# Tuning a nanobody against an Acetobacteraceae DUF4170 protein

The surface this nanobody covers on its target, a DUF4170 domain-containing protein from Acetobacteraceae, takes in one face of a helix, the loop after it, a strand and a separate short loop. All structures and outcomes here are model predictions, so experiments might show different effects on binding.

Target sequence: MPDNSYPQLHFIWGGVFTDASFSTLEPGTEESYGPYHDAKTADRVWNEKARRNIDIANHRLFVISVPRPGGAKAG

Starting nanobody: QVQLQESGGGLVQAGGSLRLSCAASGSSISNDRAGWYRQAPGKQREFVAISLNDATSYAGSVKGRFTISRDNAKNTVYLQMNSLEPEDTAVYYCNVQTPYNEYWGQGTQVTVSA

Predicted starting complex, target first:
Amino acid sequence: MPDNSYPQLHFIWGGVFTDASFSTLEPGTEESYGPYHDAKTADRVWNEKARRNIDIANHRLFVISVPRPGGAKAG
Amino acid sequence: QVQLQESGGGLVQAGGSLRLSCAASGSSISNDRAGWYRQAPGKQREFVAISLNDATSYAGSVKGRFTISRDNAKNTVYLQMNSLEPEDTAVYYCNVQTPYNEYWGQGTQVTVSA
């Protein structure tokens, strides 16, 4: 059965936002982690980082997944 | 996709208690941030309580009076509200934040009379 997924890179990105719409970061709070080569690792790191920051109002992290440039299609 | 349905709001006298429920469907929320925000008339939506796994956090104005909890088997988040004050009057919204998306319920009205 062919696997149609392309190789993916996963990053965690976010910071402290100005309000609960999570549209605008407070200056100087941006943070990023990665790359990770599998989604499960990224999700686990996201959970750990988000849990550690639970006392910080409007802290929010996202997982961003993108096709890896220059990679062969994942088999 | 996660759908959220709040329940448990109503009219209560000051000093009373209410328990809000937020039932999630579509996907498990057990590993996601889940919690409660509220909005009083003419005010911005404000943080009340949030949980992720065994970690919790509360707004200062509700600490000691409100308790967030989960029942992962029912895919449900609760807010136990004790010692209610008129200033707690608001629409209470359930919120779920996954690694990828954010979801809101439709809200449930809580009215605390003097």

Numbering is sequential along each chain, not an antibody scheme. The target's helix presents Asp43, Trp46, Asn47, Ala50 and Arg51, the following loop runs from Ile54 to Ala57, the strand from His59 to Val63, and the short loop holds Ala20 and Phe22. Initially, the binder's CDR1 and CDR2 lie mainly against the helix and following loop, while CDR3 tracks the strand. Each candidate is built from the working design, the best so far, and compared with it.

## The helix face and neighboring strand

Swapping asparagine 53 to glycine in CDR2 is computed to be favorable. The asparagine hydrogen-bonds to the target's Asn47 and rests against Arg51, whereas glycine only grazes Arg51. Those losses don't explain the gain, though glycine's backbone freedom may let the loop settle more comfortably. This becomes the working design.

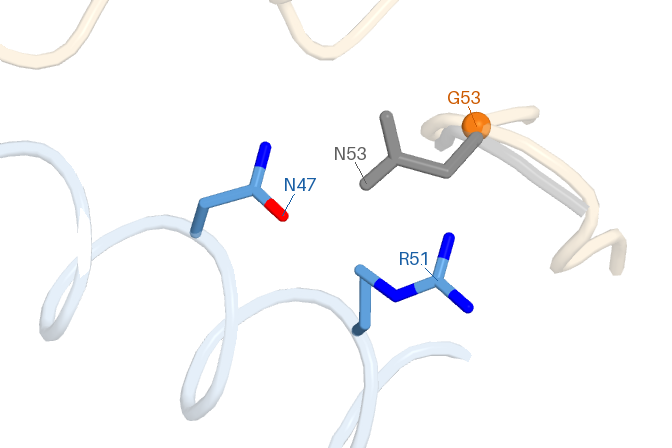
Asparagine 53 to glycine beside the target's Asn47 and Arg51, with the old side chain gray, the new one orange and target residues blue. Only one of the repeated predictions is pictured each time, with dashes for its possible hydrogen bonds; the text counts only contacts that most of the models share.

Proline 99 to arginine, in CDR3, is inferior by the score. Arginine keeps proline's contacts with the target's Trp46 and Val63 and adds a salt bridge to Asp43, but the binder's Tyr100 loses its hydrogen bond and packing there. The new bridge seems a poor trade for those and for proline's rigidity.

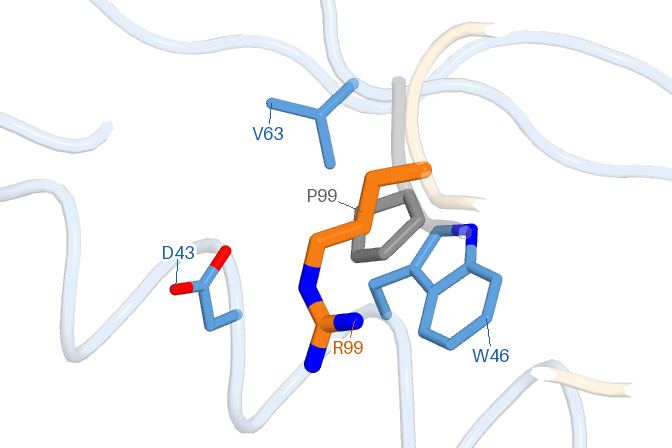
Proline 99 to arginine, with the target's Asp43, Trp46 and Val63.

The next candidate combines arginine 33 to glutamine, leucine 52 to phenylalanine and glutamate 102 to tyrosine, and is computed to be unfavorable. Gln33 drops arginine's hydrogen bond to the target's His59 backbone, and Tyr102 gives up a salt bridge with Arg60. Phe52 covers more of the helix but loses a backbone hydrogen bond to Arg51. Any of these could be responsible.

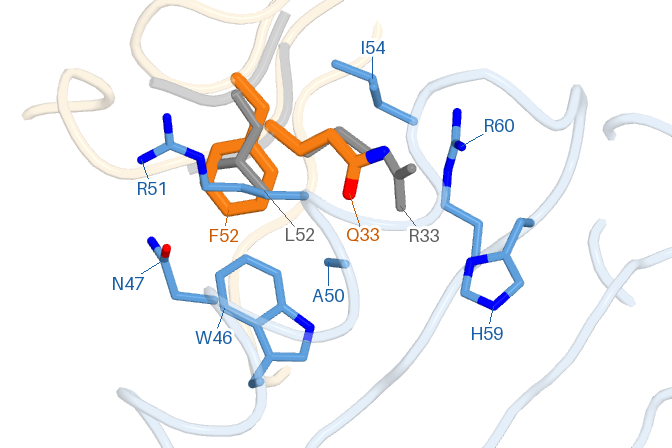
Leucine 52 to phenylalanine and arginine 33 to glutamine, with the target's Trp46, Asn47, Ala50, Arg51, Ile54, His59 and Arg60.

Shortening glutamate 102 to aspartate is superior by the score, and the swap is kept. Both acids touch the target's Phe22 and pair with Arg60. With aspartate, however, the binder's Thr98 regains a backbone hydrogen bond to Arg60, and its Arg33 no longer crowds that positive charge. The shorter acid probably holds Arg60 in a better position.

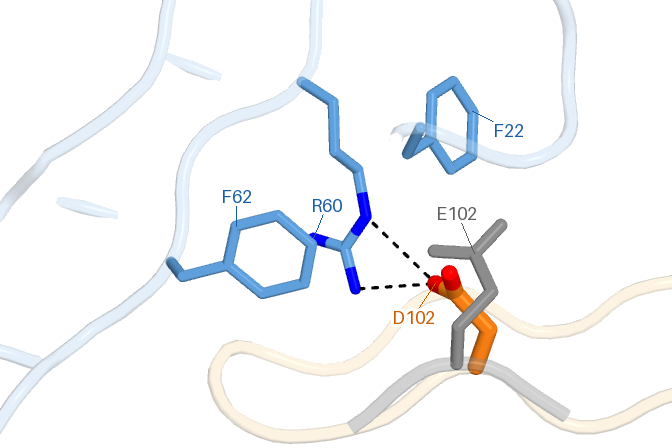
Glutamate 102 to aspartate, with the target's Phe22, Arg60 and Phe62.

## Where CDR2 and CDR3 flank Trp46

Together, leucine 52 to isoleucine, glutamine 97 to leucine and threonine 98 to serine are computed to be unfavorable. Ile52 trades the target's Asn47 for Trp46, and Leu97 leaves Phe22 for Trp46 and Phe62. Ser98 lacks threonine's backbone hydrogen bond to Arg60, a plausible cost that this candidate cannot isolate.

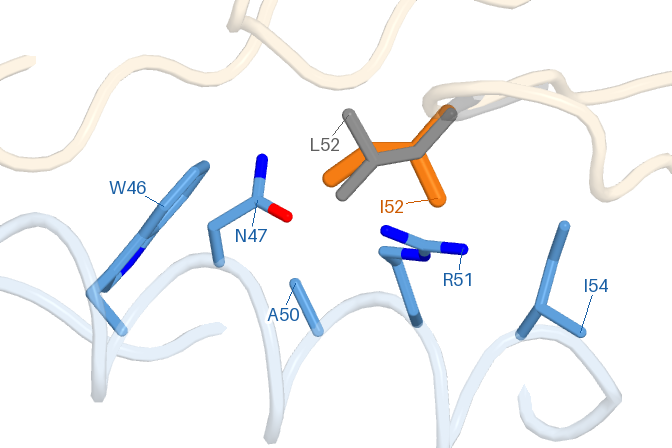
Leucine 52 to isoleucine, with the target's Trp46, Asn47, Ala50, Arg51 and Ile54.

Another candidate takes leucine 52 to isoleucine and glutamine 97 to leucine with asparagine 101 to aspartate, and it is superior by the score. Ile52 adds the target's Trp46 to leucine's helix contacts, Leu97 sits against Phe22 and Arg60, and Asp101 keeps the backbone hydrogen bond to Arg60. The binder's Arg33, Phe47 and Ile50 also engage the target's Ala57. All three swaps carry forward, though their separate contributions are unclear here.

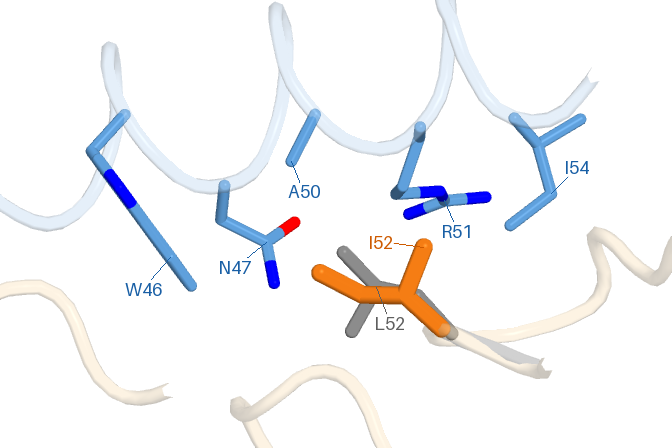
Leucine 52 to isoleucine, shown against the target's Trp46, Asn47, Ala50, Arg51 and Ile54.

Changing isoleucine 52 to serine is computed to be strongly unfavorable. Isoleucine spans the target's Trp46, Asn47, Ala50 and Arg51, while serine reaches only Arg51. A small polar group presumably leaves this largely nonpolar patch poorly covered.

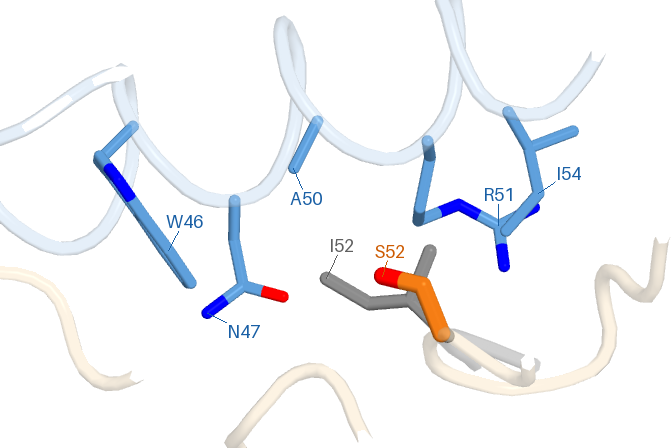
Isoleucine 52 to serine, with the target's Trp46, Asn47, Ala50, Arg51 and Ile54.

With aspartate 32 to phenylalanine, proline 99 to phenylalanine and aspartate 101 to glutamine, the candidate is far inferior by the score. Phe32 now leans on the target's Trp46 and Phe99 reaches Asp43, but the binder's Ile52 loses Trp46, and Gln101 loses the backbone hydrogen bond to Arg60. Crowding, the removal of two acids, or both may be at work.

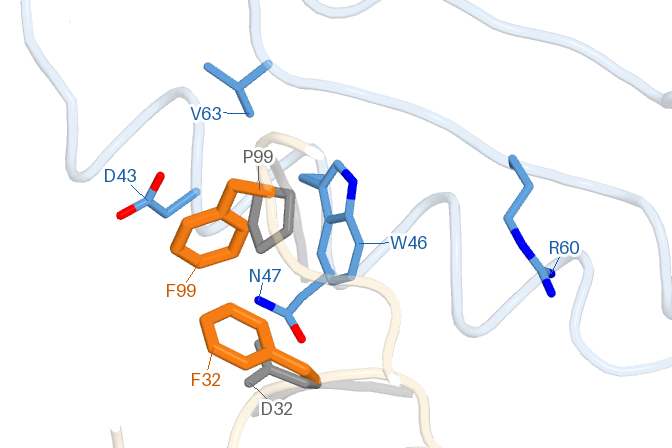
Proline 99 and aspartate 32 each changed to phenylalanine, with the target's Asp43, Trp46, Asn47, Arg60 and Val63.

## The Ile54 loop and the surroundings of Arg60

Serine 57 to glycine, in CDR2, is computed to be very unfavorable. Serine rests on the target's Ile54, which glycine hardly reaches, and the binder's Ile50 slips off Ala57. These losses look small for such a drop, so added backbone flexibility may contribute.

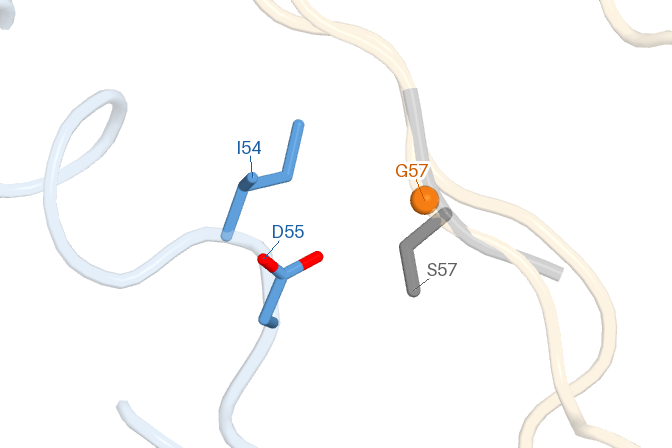
Serine 57 to glycine, with the target's Ile54 and Asp55.

Replacing leucine 97 with arginine gives a candidate that is inferior by the score. Arginine still lies against the target's Phe22 and Arg60, but it brings a positive charge next to Arg60, making repulsion a likely cost.

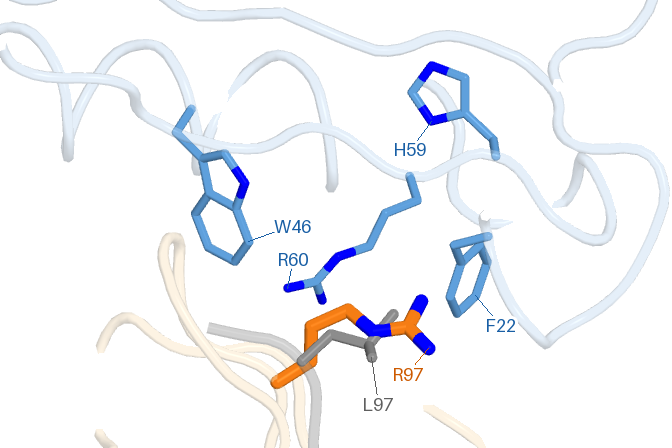
Leucine 97 to arginine, with the target's Phe22, Trp46, His59 and Arg60.

The opposite charge, leucine 97 to glutamate, is far inferior by the score. Glutamate forms a salt bridge with the target's Arg60 and a hydrogen bond to the Leu61 backbone. Yet it abandons Phe22, and the binder's Thr98 loses its bond to Arg60. Since both charges fare badly, this site seems to prefer nonpolar packing.

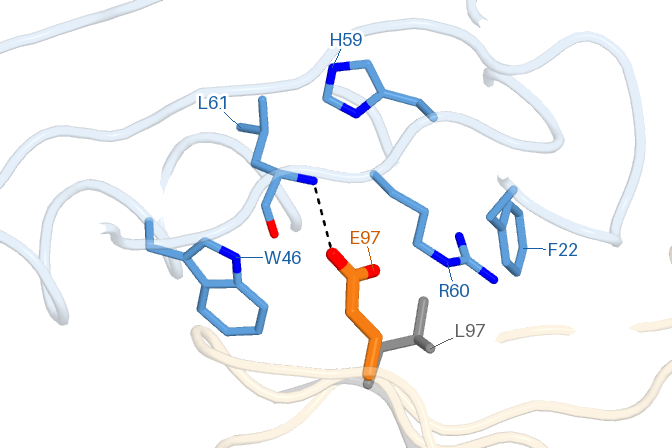
Leucine 97 to glutamate, with the target's Phe22, Trp46, His59, Arg60 and Leu61.

A large unfavorable effect is computed for aspartate 54 to threonine, threonine 56 to valine and threonine 98 to leucine combined. The binder's Asp54 pairs with the target's Arg51, while Thr54 makes no lasting contact. Val56 stays peripheral, and Leu98 keeps the backbone hydrogen bond to Arg60. The lost salt bridge is the obvious suspect, but it is not tested alone.

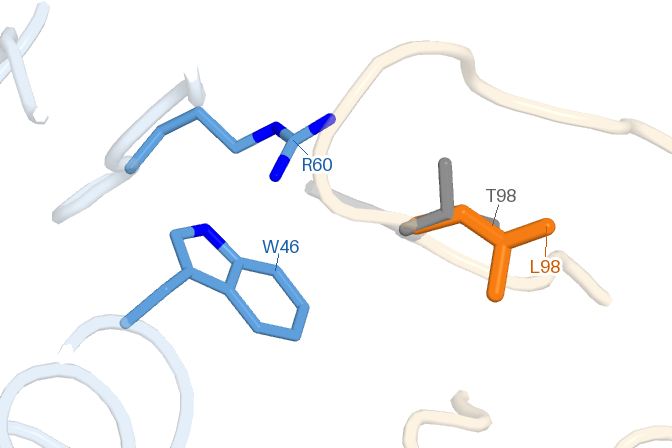
Threonine 98 to leucine, with the target's Trp46 and Arg60.

Reverting aspartate 101 to asparagine is computed to be strongly unfavorable. The backbone hydrogen bond to the target's Arg60 disappears, and asparagine merely brushes Phe62. This isolates Asp101 as important to the working design. Asparagine makes that same bond in earlier designs, so the acid's advantage may be electrostatic, even without a direct salt bridge.

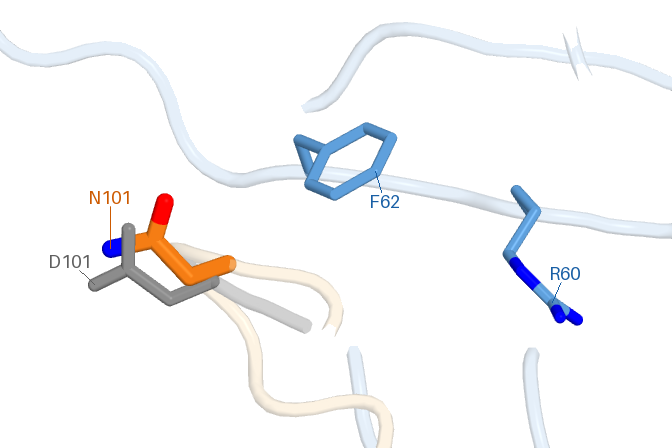
Aspartate 101 to asparagine, with the target's Arg60 and Phe62.

Threonine 56 to isoleucine is about level by the score and is not adopted. Both side chains only skim the target's Ile54 and Asp55, so extra nonpolar bulk apparently has little to grip.

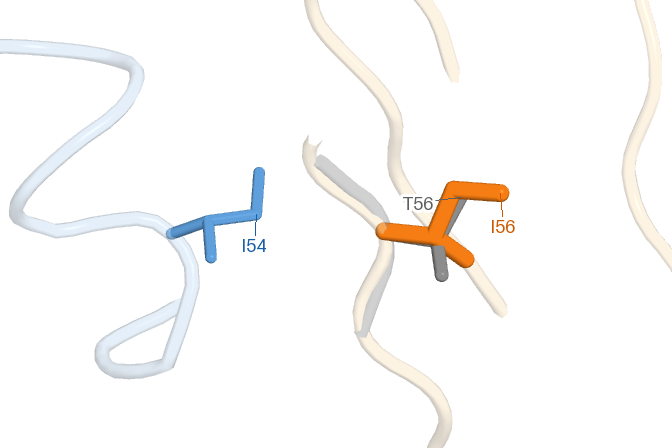
Threonine 56 to isoleucine, with the target's Ile54.

Enlarging leucine 97 to phenylalanine is computed to be unfavorable. The ring meets the same target residues, Phe22 and Arg60, but the binder's Arg33, Phe47 and Ile50 all lose Ala57. The bulkier group may nudge the nanobody out of its seat.

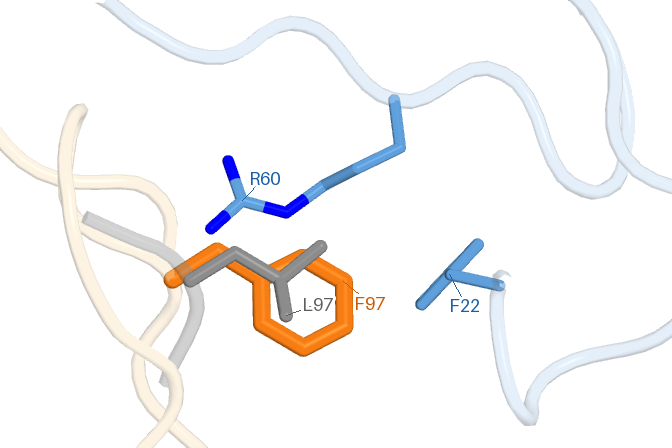
Leucine 97 to phenylalanine, with the target's Phe22 and Arg60.

Returning isoleucine 52 to leucine is computed to be roughly neutral, so isoleucine stays. Leucine holds the target's Ala50 and Arg51 while letting go of Trp46 and Asn47. Either aliphatic residue seems adequate, which suggests that this position contributes little to the earlier three-swap gain.

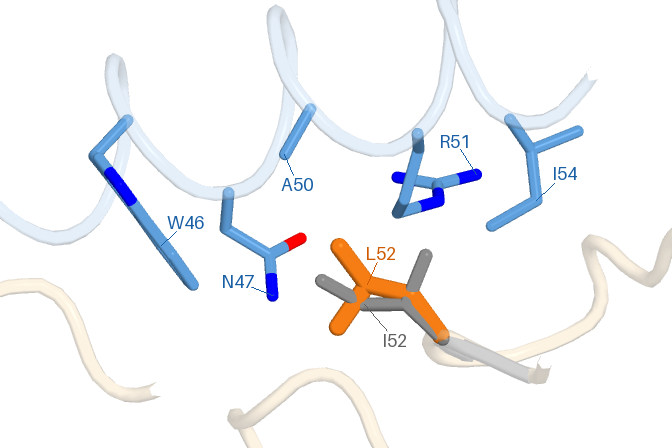
Isoleucine 52 to leucine, with the target's Trp46, Asn47, Ala50, Arg51 and Ile54.

## What the target wants from a binder

The best design carries Ile52, Gly53, Leu97, Asp101 and Asp102. It is far superior to the starting nanobody by the score, and its interface is predicted with confidence.

Final nanobody: QVQLQESGGGLVQAGGSLRLSCAASGSSISNDRAGWYRQAPGKQREFVAISIGDATSYAGSVKGRFTISRDNAKNTVYLQMNSLEPEDTAVYYCNVLTPYDDYWGQGTQVTVSA

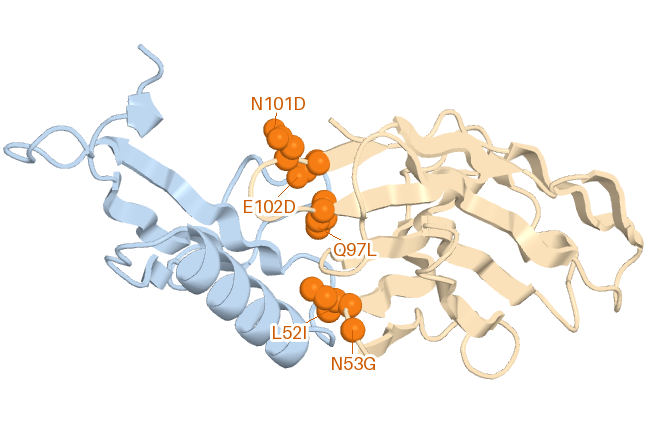
The final complex, with the target pale blue, the binder pale orange and side chains that differ from the start as orange spheres.

Around the target's Arg60, the predictions favor aspartates at binder positions 101 and 102, with leucine at 97 resting against Phe22. The binder's Thr98 bonds to Arg60 through its backbone, Pro99 lies on Trp46 and Val63, and Tyr100 bonds to Asp43.

On the helix, they favor isoleucine or leucine at binder position 52 and glycine at 53. The binder's Asp54 is probably worth keeping opposite the target's Arg51, and serine beats glycine at 57 against the target's Ile54. Binder position 56 accepts threonine or isoleucine.

The predictions argue against a charge or a phenylalanine ring at binder position 97, serine at 52, arginine at 99 and asparagine at 101. A new salt bridge is not expected to help here if it displaces existing packing and hydrogen bonds.